# Editing a minibinder against a Rhizoctonia solani protein

The target is an ERAP1-like C-terminal domain-containing protein from Rhizoctonia solani, possibly just one domain of it.

Target sequence: MFSTLPQYLFVPLVEKLGYDYKDTESPDVHELRTLAISQSAISEDAKQVSHIYVPAHLMTFINPNSVVRELRARFDHFRTSGDESKIPANLRRITYRIAVQYGGEKEYQTVKKIVENPTSPTSKLAAMLAMTHTQDKELIEQTLAYIDTGVKDQDVRSYFNGLASNHTARRRAAEFFQQDYDKLAKRFEGNFSFRYLVQYAFDSFSTEKDAEQFEEFFKDKDVSKFSMAYAQVSVRS

Starting binder: DDDVAFDFELAFFLFRFFLHQIRSALDDDDDDDGDGGGSSFDHHHHKPRRYIRLFLLAVRFFLEDLEEKKKK

Predicted structure:
């Protein structure tokens, strides 16, 4: 996995492209800008040691905190004034994610209010995914509890998908899925989307011990309705 | 000499990144579970071509930066 690679490729692109979208630009420029900003912001989250050699002359092109700082500033403006005009639609998802990931209760509650009173389906999705990126263990527990109390069936997969990519939360989300299994399985009886919950909940499982735990958990359960998802997780381990 | 090594290293990292994105895009077509009723047959080819276009665009921006660097 090359999680540090995007910093060296995309931060210089962000500096060239900026954060504003013009109608005179091609759609490819718009897509590249969004990709560069998103990849730069996610890479600045990484605390992992870079085991990839980076030539010294490339290090001078990297400003690792500038993208996160800008997105947080744009979200803070929205949070305090109600004015979302500084957050282009193309950047809504990454802006909400970064605000919650680097923020606390205030940012989390702001996106939760959007989930509960959305202005559009895309705003709701961005806010739901942002909730799943909190690094606060208390807010992670609140997010997991919210799956049972406030999340519509059609949106549950978005919560598990987001939690799977959150290194702080993803093992706890797997544990929660196992603890809540009977409730979730009954809730999703006859619903084909349940297979995605299995895939996302166990996305963190990668070792032989994980495979043994996965197979032991499902030993006495009927997996016929999600046999392909079961096989994918079992073989990956 | 150093500028040439810089170009090669950036191009190599960029190439690897976009190849990974193309592979991930091909793996994410599980939602095409036999619908068959698509409005355009070429629709399935858009994701790989999009990443190729984005790759070429990114290379162009890096080359422009190198041209500016040489002028200074």
């Amino acid at each position: 996995m090359f999680s540090t690679l995007p910093q060296y490729l995309f931060v210089p692109l962000v500096e060239k492209l900026g954060y504003d979208y013009k109608d005179t630009e091609s759609p490819d420029v718009h897509e590249l800008r969004t990709l560069a900003i998103s990849q730069s912001a996610i890479s600045e989250d990484a605390k992992q040691v870079s085991h990839i050699y980076v030539p010294a002359h490339l290090m001078t092109f990297i400003n690792p905190n500038s993208v996160v700082r800008e997105l947080r500033a744009r979200f803070d403006h929205f949070r305090t004034s109600g004015d979302e005009s500084k957050i282009p639609a193309n950047l809504r998802r990454i802006t909400y994610r970064i605000a919650v990931q680097y923020g606390g209760e205030k940012e989390y509650q702001t996106v939760k209010k959007i989930v509960e009173n959305p202005t559009s389906p895309t705003s709701k999705l961005a806010a739901m995914l942002a909730m799943t990126h909190t690094q606060d263990k208390e807010l992670i527990e609140q997010t997991l509890a919210y799956i049972d109390t406030g999340v519509k069936d059609q949106d549950v997969r978005s919560y598990f998908n987001g939690l799977a990519s959150n290194h702080t939360a993803r093992r706890r989300a797997a544990e929660f899925f196992q603890q809540d299994y009977d409730k979730l399985a009954k809730r999703f009886e006859g619903n084909f989307s349940f297979r995605y919950l299995v895939q996302y909940a166990f996305d963190s499982f990668s070792t032989e011990k994980d495979a043994e735990q996965f197979e032991e958990f499902f030993k006495d359960k009927d997996v016929s309705k999600f046999s392909m998802a079961y096989a994918q997780v079992s073989v990956r381990s | 000499d150093d500028d040439v090594a810089f170009d090669f290293e950036l191009a190599f990292f960029l190439f690897r990144f976009f190849l990974h994105q193309i592979r991930s895009a091909l793996d994410d077509d599980d939602d095409d579970d036999g619908d068959g009723g698509g409005s355009s047959f070429d629709h399935h080819h858009h994701k790989p071509r999009r990443y190729i276009r984005l790759f070429l665009l990114a290379v162009r921006f890096f080359l422009e930066d190198l041209e500016e660097k040489k002028k200074k």

All structures here are modeled, so every effect on binding is a prediction rather than a measurement.

## The binder's two helices

Binder Asp65, in the second helix, forms a salt bridge with target Lys16. With aspartate 65 to tryptophan, is predicted binding tightened or loosened?

Result: Tightened, by the look of it, and this mutant becomes the baseline. The binder shifts, and Trp65 lies against target Pro12, Lys16, Leu58, Phe61 and Ile62 while hydrogen bonding to Glu15. Burying a broad ring probably outweighs losing the charge pair.

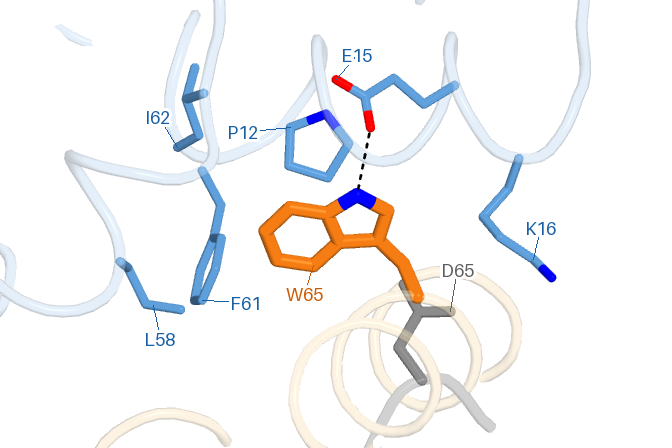
Aspartate 65 to tryptophan, old side chain gray and new one orange, with target residues including Pro12, Glu15, Lys16 and Phe61 in blue. Each close-up shows one of several predicted models, with close polar atoms joined by dashes; the discussion ignores those that don't recur across predictions.

Binder Phe18 now touches target Leu9, Phe10 and Leu13; binder Leu54 meets target Asp28 and Glu31; binder Lys69 contacts target Glu15 and Phe61. Do phenylalanine 18 to arginine, leucine 54 to phenylalanine and lysine 69 to tyrosine make a better predicted binder?

Result: No, a far worse one, with no reliable placement on the target. Charge beside a greasy patch, crowding at 54 or a lost salt bridge at 69 could each contribute.

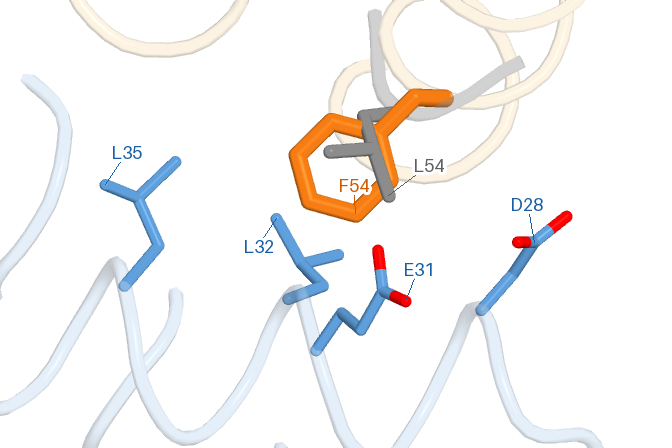
Leucine 54 to phenylalanine, near target Asp28, Glu31, Leu32 and Leu35.

Binder Phe6 rests on target Pro55 and His57, binder Phe17 on target Phe2 and Leu5, and binder Arg50 pairs with target Glu31. Would phenylalanine 6 to valine, phenylalanine 17 to tyrosine and arginine 50 to lysine hurt how the binder sticks?

Result: No, likely no real effect is the prediction. Val6 loses contact, but Tyr17 finds target Thr4, Leu5, Pro6 and Leu9. Lys50 retains the salt bridge, so the conservative swaps may preserve enough.

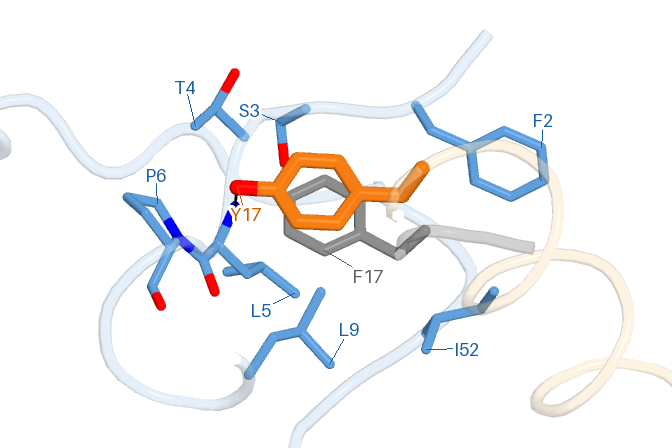
Phenylalanine 17 to tyrosine, near target Thr4, Leu5, Pro6 and Leu9.

Besides Phe18 on its greasy patch, the binder has Ile22 on target Phe10 and Leu35, and Phe62 on target Pro12. After phenylalanine 18 to asparagine, isoleucine 22 to phenylalanine and phenylalanine 62 to valine, does the modeled binder hold more or less avidly?

Result: Apparently neither. Asn18 only grazes target Leu5, while Phe22 adds target Leu32 and Val62 adds target Leu9 and Leu13. Gains and losses may cancel.

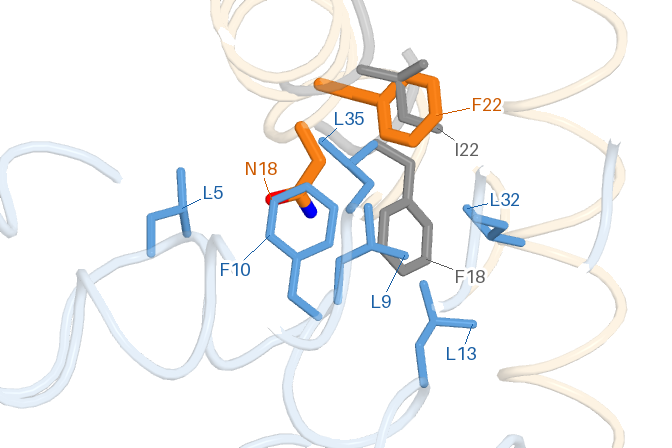
Isoleucine 22 to phenylalanine and phenylalanine 18 to asparagine, near target Leu9, Phe10, Leu32 and Leu35.

## The loop and the first helix

Asp32, in the binder's loop, just brushes target Arg93. Does aspartate 32 to proline sacrifice predicted binding strength?

Result: No, strength is preserved, though the baseline stands. Pro32 makes no lasting contact, suggesting the aspartate contributes little.

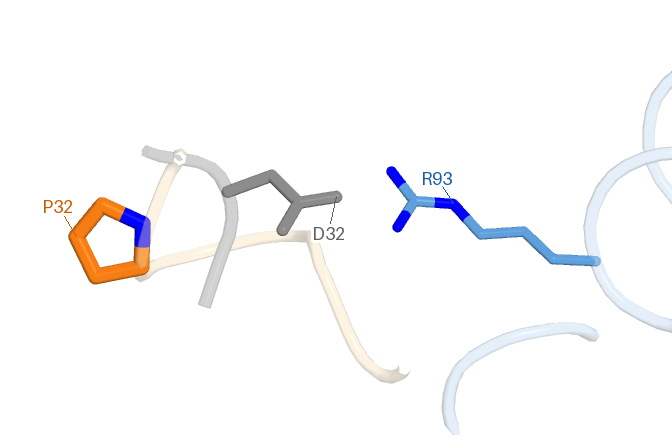
Aspartate 32 to proline, near target Arg93.

Binder Leu10 touches target Pro55, while binder Phe18 and Asp32 sit as before. With leucine 10 to isoleucine, phenylalanine 18 to histidine and aspartate 32 to glutamate, is predicted binding tightened or loosened?

Result: Seemingly neither. Ile10 meets target Leu58, His18 disengages and Glu32 still skims target Arg93. Again, the ring of Phe18 looks dispensable in this pose.

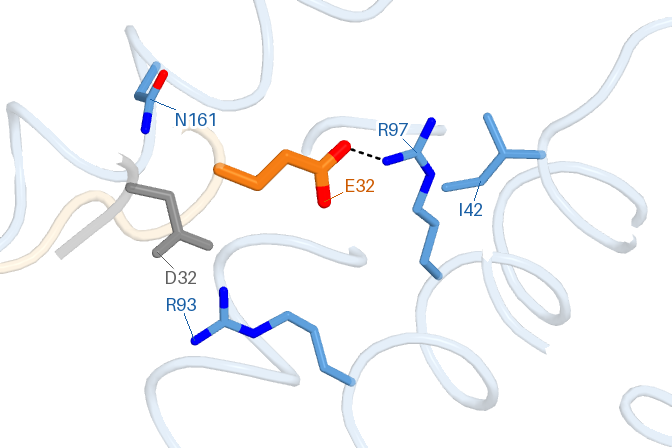
Aspartate 32 to glutamate, near target Arg93 and Arg97.

Binder Phe6 lies against target Pro55 and His57. Does phenylalanine 6 to tyrosine make a better predicted binder?

Result: No, it's no different. Tyr6 hydrogen bonds to target His57 but leaves Pro55, apparently an even trade.

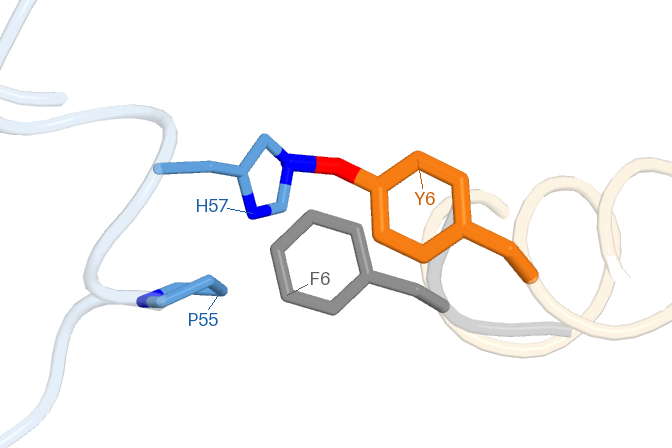
Phenylalanine 6 to tyrosine, near target Pro55 and His57.

Asp35, in the binder's loop, has no consistent partner. Would aspartate 35 to glycine hurt how the binder sticks?

Result: No, essentially no effect is expected. Gly35 also stays clear of the target, so there is probably little to lose in this pose.

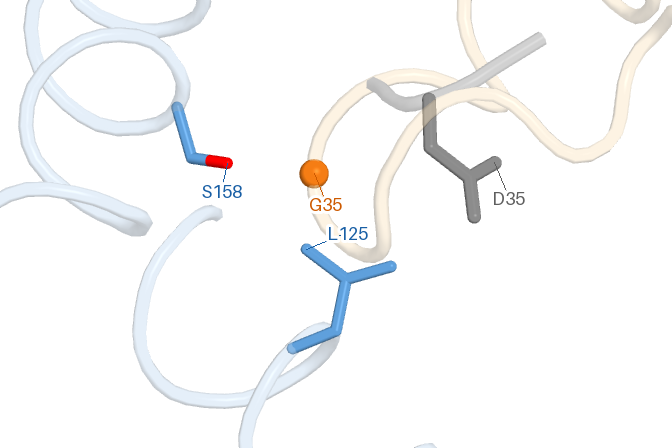
Aspartate 35 to glycine, near target Leu125 and Ser158, with the old binder overlaid on the new pose.

## The hydrophobic face and its edges

Binder Phe17 covers target Phe2 and Leu5, binder Ala58 sits against target Leu32, and binder Leu66 grazes target Leu58. After phenylalanine 17 to valine, alanine 58 to lysine and leucine 66 to isoleucine, does the modeled binder hold more or less avidly?

Result: Far less avidly, it seems, and no dependable pose emerges. A long, charged lysine may not fit where alanine meets target Leu32, and valine removes the ring at 17, but neither edit is tested alone.

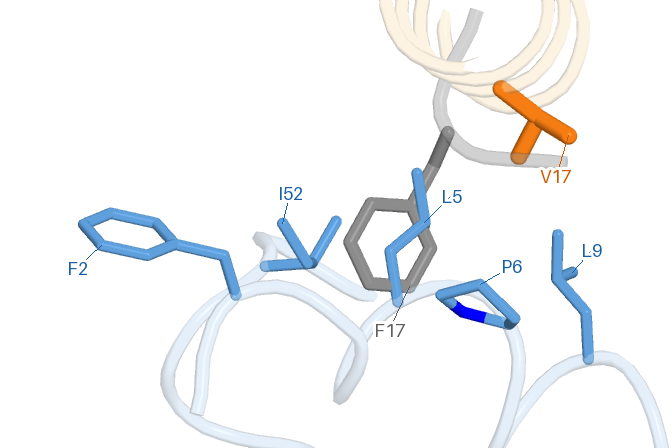
Phenylalanine 17 to valine, near target Phe2, Leu5 and Leu9.

Binder Asp32 skims target Arg93, binder Arg50 pairs with target Glu31, and binder Phe61 spans target Lys16, Leu17, Val29 and Leu32. Do aspartate 32 to proline, arginine 50 to methionine and phenylalanine 61 to leucine sacrifice predicted strength?

Result: No, strength improves, and these edits join the baseline. Pro32 brushes target Arg157 and Tyr200, Met50 leans on target Glu31, and Leu61 keeps target Lys16 and Leu17. The pose shifts, bringing binder Phe17 onto target Phe10 and Leu35. Proline alone was neutral, so the helix edits, or the combination, may let the binder settle better.

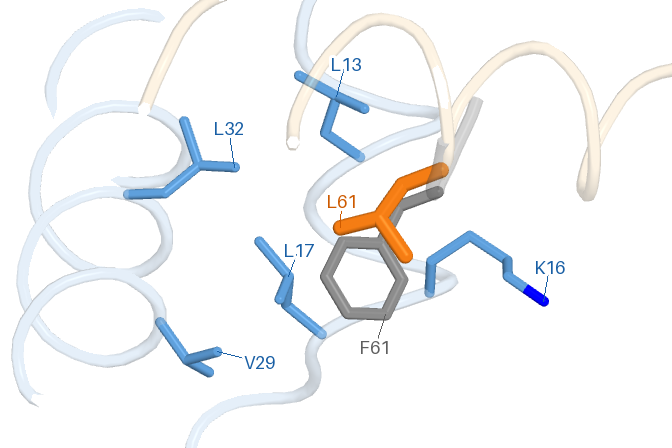
Phenylalanine 61 to leucine, near target Lys16, Leu17, Val29 and Leu32.

Binder Phe6 now covers target Ile52, Val54, Pro55 and Leu58; binder Phe13 touches target Leu5, Leu9 and Ile52; binder Leu61 meets target Lys16 and Leu17. With phenylalanine 6 to leucine, phenylalanine 13 to glutamine and leucine 61 to isoleucine, is predicted binding tightened or loosened?

Result: Seemingly neither. Leu6 keeps only target Pro55, but Gln13 hydrogen bonds to the target's Tyr53 backbone and Ile61 adds target Leu13, perhaps compensating.

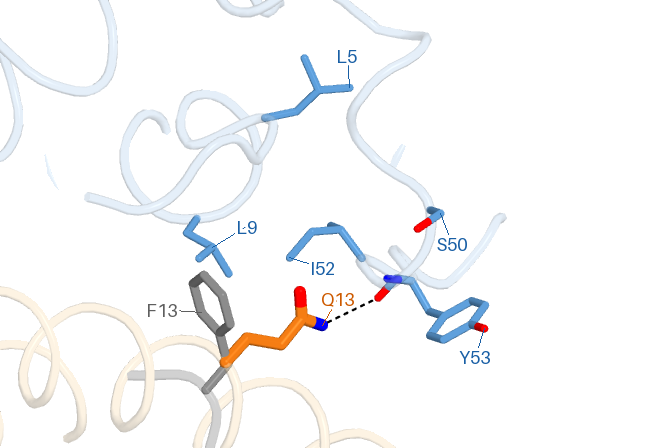
Phenylalanine 13 to glutamine, near target Leu9, Ile52 and Tyr53.

Binder Leu10 and Phe13 both touch target Leu9, while Ser39 in the binder's loop has no stable contact. Do leucine 10 to valine, phenylalanine 13 to alanine and serine 39 to glutamate make a better predicted binder?

Result: Yes, they do, and all are carried forward. Val10 hardly reaches target Leu9, Ala13 retains it, binder Leu14 gains it, and Glu39 remains free. Smaller side chains might ease the approach, but the contacts do not clearly explain the gain.

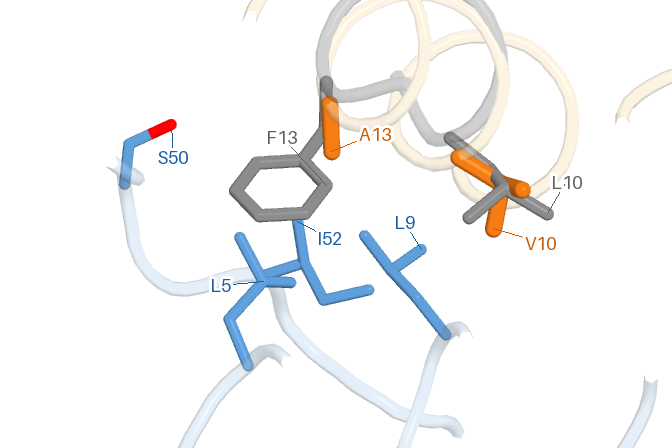
Phenylalanine 13 to alanine and leucine 10 to valine, near target Leu5, Leu9 and Ile52.

Binder Asp3 has no steady partner, binder Pro32 rests on target Tyr196, and binder Glu64 pairs with target Lys16. Would aspartate 3 to serine, proline 32 to histidine and glutamate 64 to alanine hurt how the binder sticks?

Result: No, little change is predicted. Ser3 stays free, while His32 and Ala64 only graze the old partners. These contacts seem secondary.

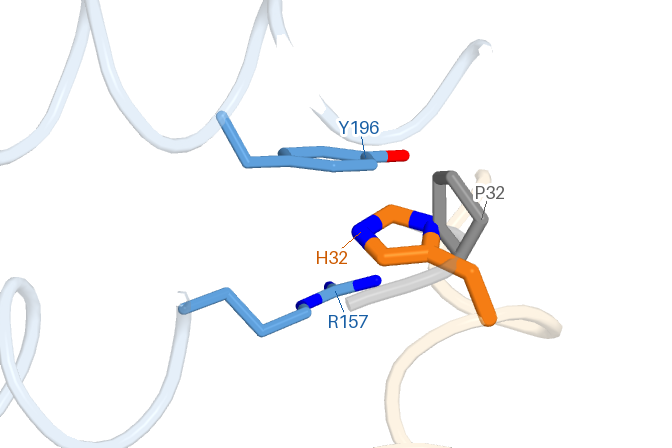
Proline 32 to histidine, near target Arg157 and Tyr196.

## The aromatic residues and their neighbors

Binder Phe6 covers target Ile52 through Pro55 and Leu58; binder Phe18 touches target Leu35; binder Leu54 meets target Asp28, Glu31 and Leu32. After phenylalanine 6 to isoleucine, phenylalanine 18 to tyrosine and leucine 54 to isoleucine, does the modeled binder hold more or less avidly?

Result: Less avidly, it seems. Ile6 keeps only target Pro55, Tyr18 hydrogen bonds to the target's Leu9 backbone, and Ile54 retains its partners. The pose shifts, costing binder Glu9 its hydrogen bond to target Tyr53. Leucine at 6 was tolerated with similarly reduced contact, so the overall displacement may matter more.

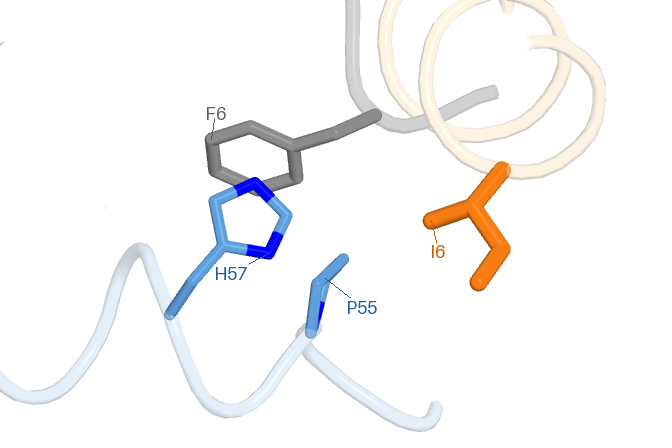
Phenylalanine 6 to isoleucine, near target Pro55 and His57, with the old binder overlaid on the new pose.

Binder Phe62 sits on target Leu9, Pro12 and Leu13. Does phenylalanine 62 to threonine sacrifice predicted strength?

Result: No, strength is preserved. Thr62 scarcely reaches target Leu13, but binder Ala58 and Leu61 close onto it, possibly making up the loss.

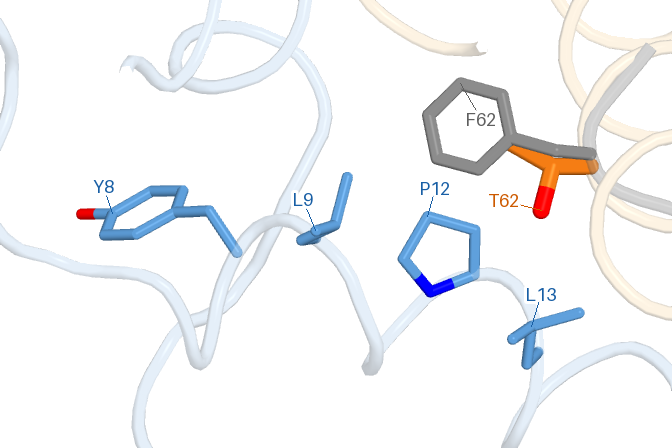
Phenylalanine 62 to threonine, near target Leu9, Pro12 and Leu13.

Binder Arg16 hydrogen bonds to target Ser50; binder Phe17 contacts target Phe10, Leu35 and Gln39; binder Leu57 touches target Val29 and Leu32. With arginine 16 to tyrosine, phenylalanine 17 to leucine and leucine 57 to tyrosine, is predicted binding tightened or loosened?

Result: Loosened, by the look of it. Tyr16 loses contact, Leu17 moves onto target Pro6, Leu9 and Phe10, and Tyr57 keeps its partners in a shifted pose. The missing hydrogen bond or the missing ring at 17 could be responsible.

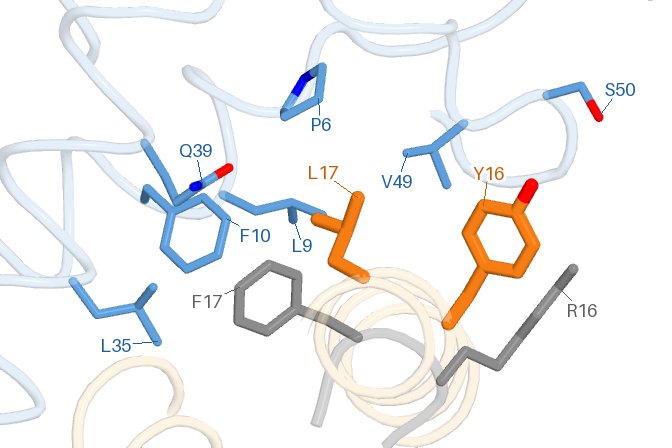
Phenylalanine 17 to leucine and arginine 16 to tyrosine, near target Phe10, Leu35 and Ser50.

## What this target wants

The best design carries Val10, Ala13, Pro32, Glu39, Met50, Leu61 and Trp65. It is predicted to bind far better than the start, with a confidently modeled interface.

Final binder: DDDVAFDFEVAFALFRFFLHQIRSALDDDDDPDGDGGGESFDHHHHKPRMYIRLFLLAVRLFLEWLEEKKKK

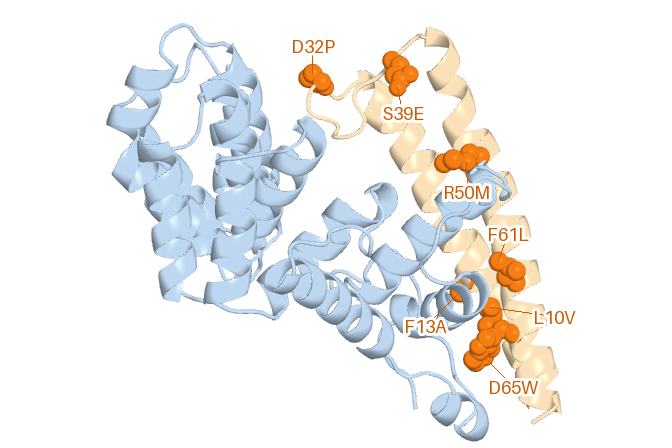
The final complex, with the target pale blue, the binder pale orange and side chains that differ from the start as orange spheres.

The predictions favor tryptophan at binder position 65, beside target Pro12 and Phe61, the only gain traced to one edit. They favor hydrophobic cover for target Leu9, Phe10, Leu17 and Leu32, supplied by binder Leu14, an aromatic ring at 17, Leu54, Leu57, Ala58 and Leu61. Bigger is not always better, since smaller residues at 10, 13 and 61 accompany gains, and 62 tolerates shrinking.

Around this core, binder Phe6 covers the target's loop near Pro55, though it accepts several substitutes. Binder Glu9 and Arg16 supply hydrogen bonds, while binder Arg53, Glu68 and Lys69 pair with target Asp28, Lys16 and Glu15. In the loop, binder Asp33 and Asp35 pair with target Arg157 and Arg93.

The predictions argue against arginine at binder position 18, lysine at 58, removing the ring at 17 and replacing Leu54, although each of those warnings comes from mutants with several edits.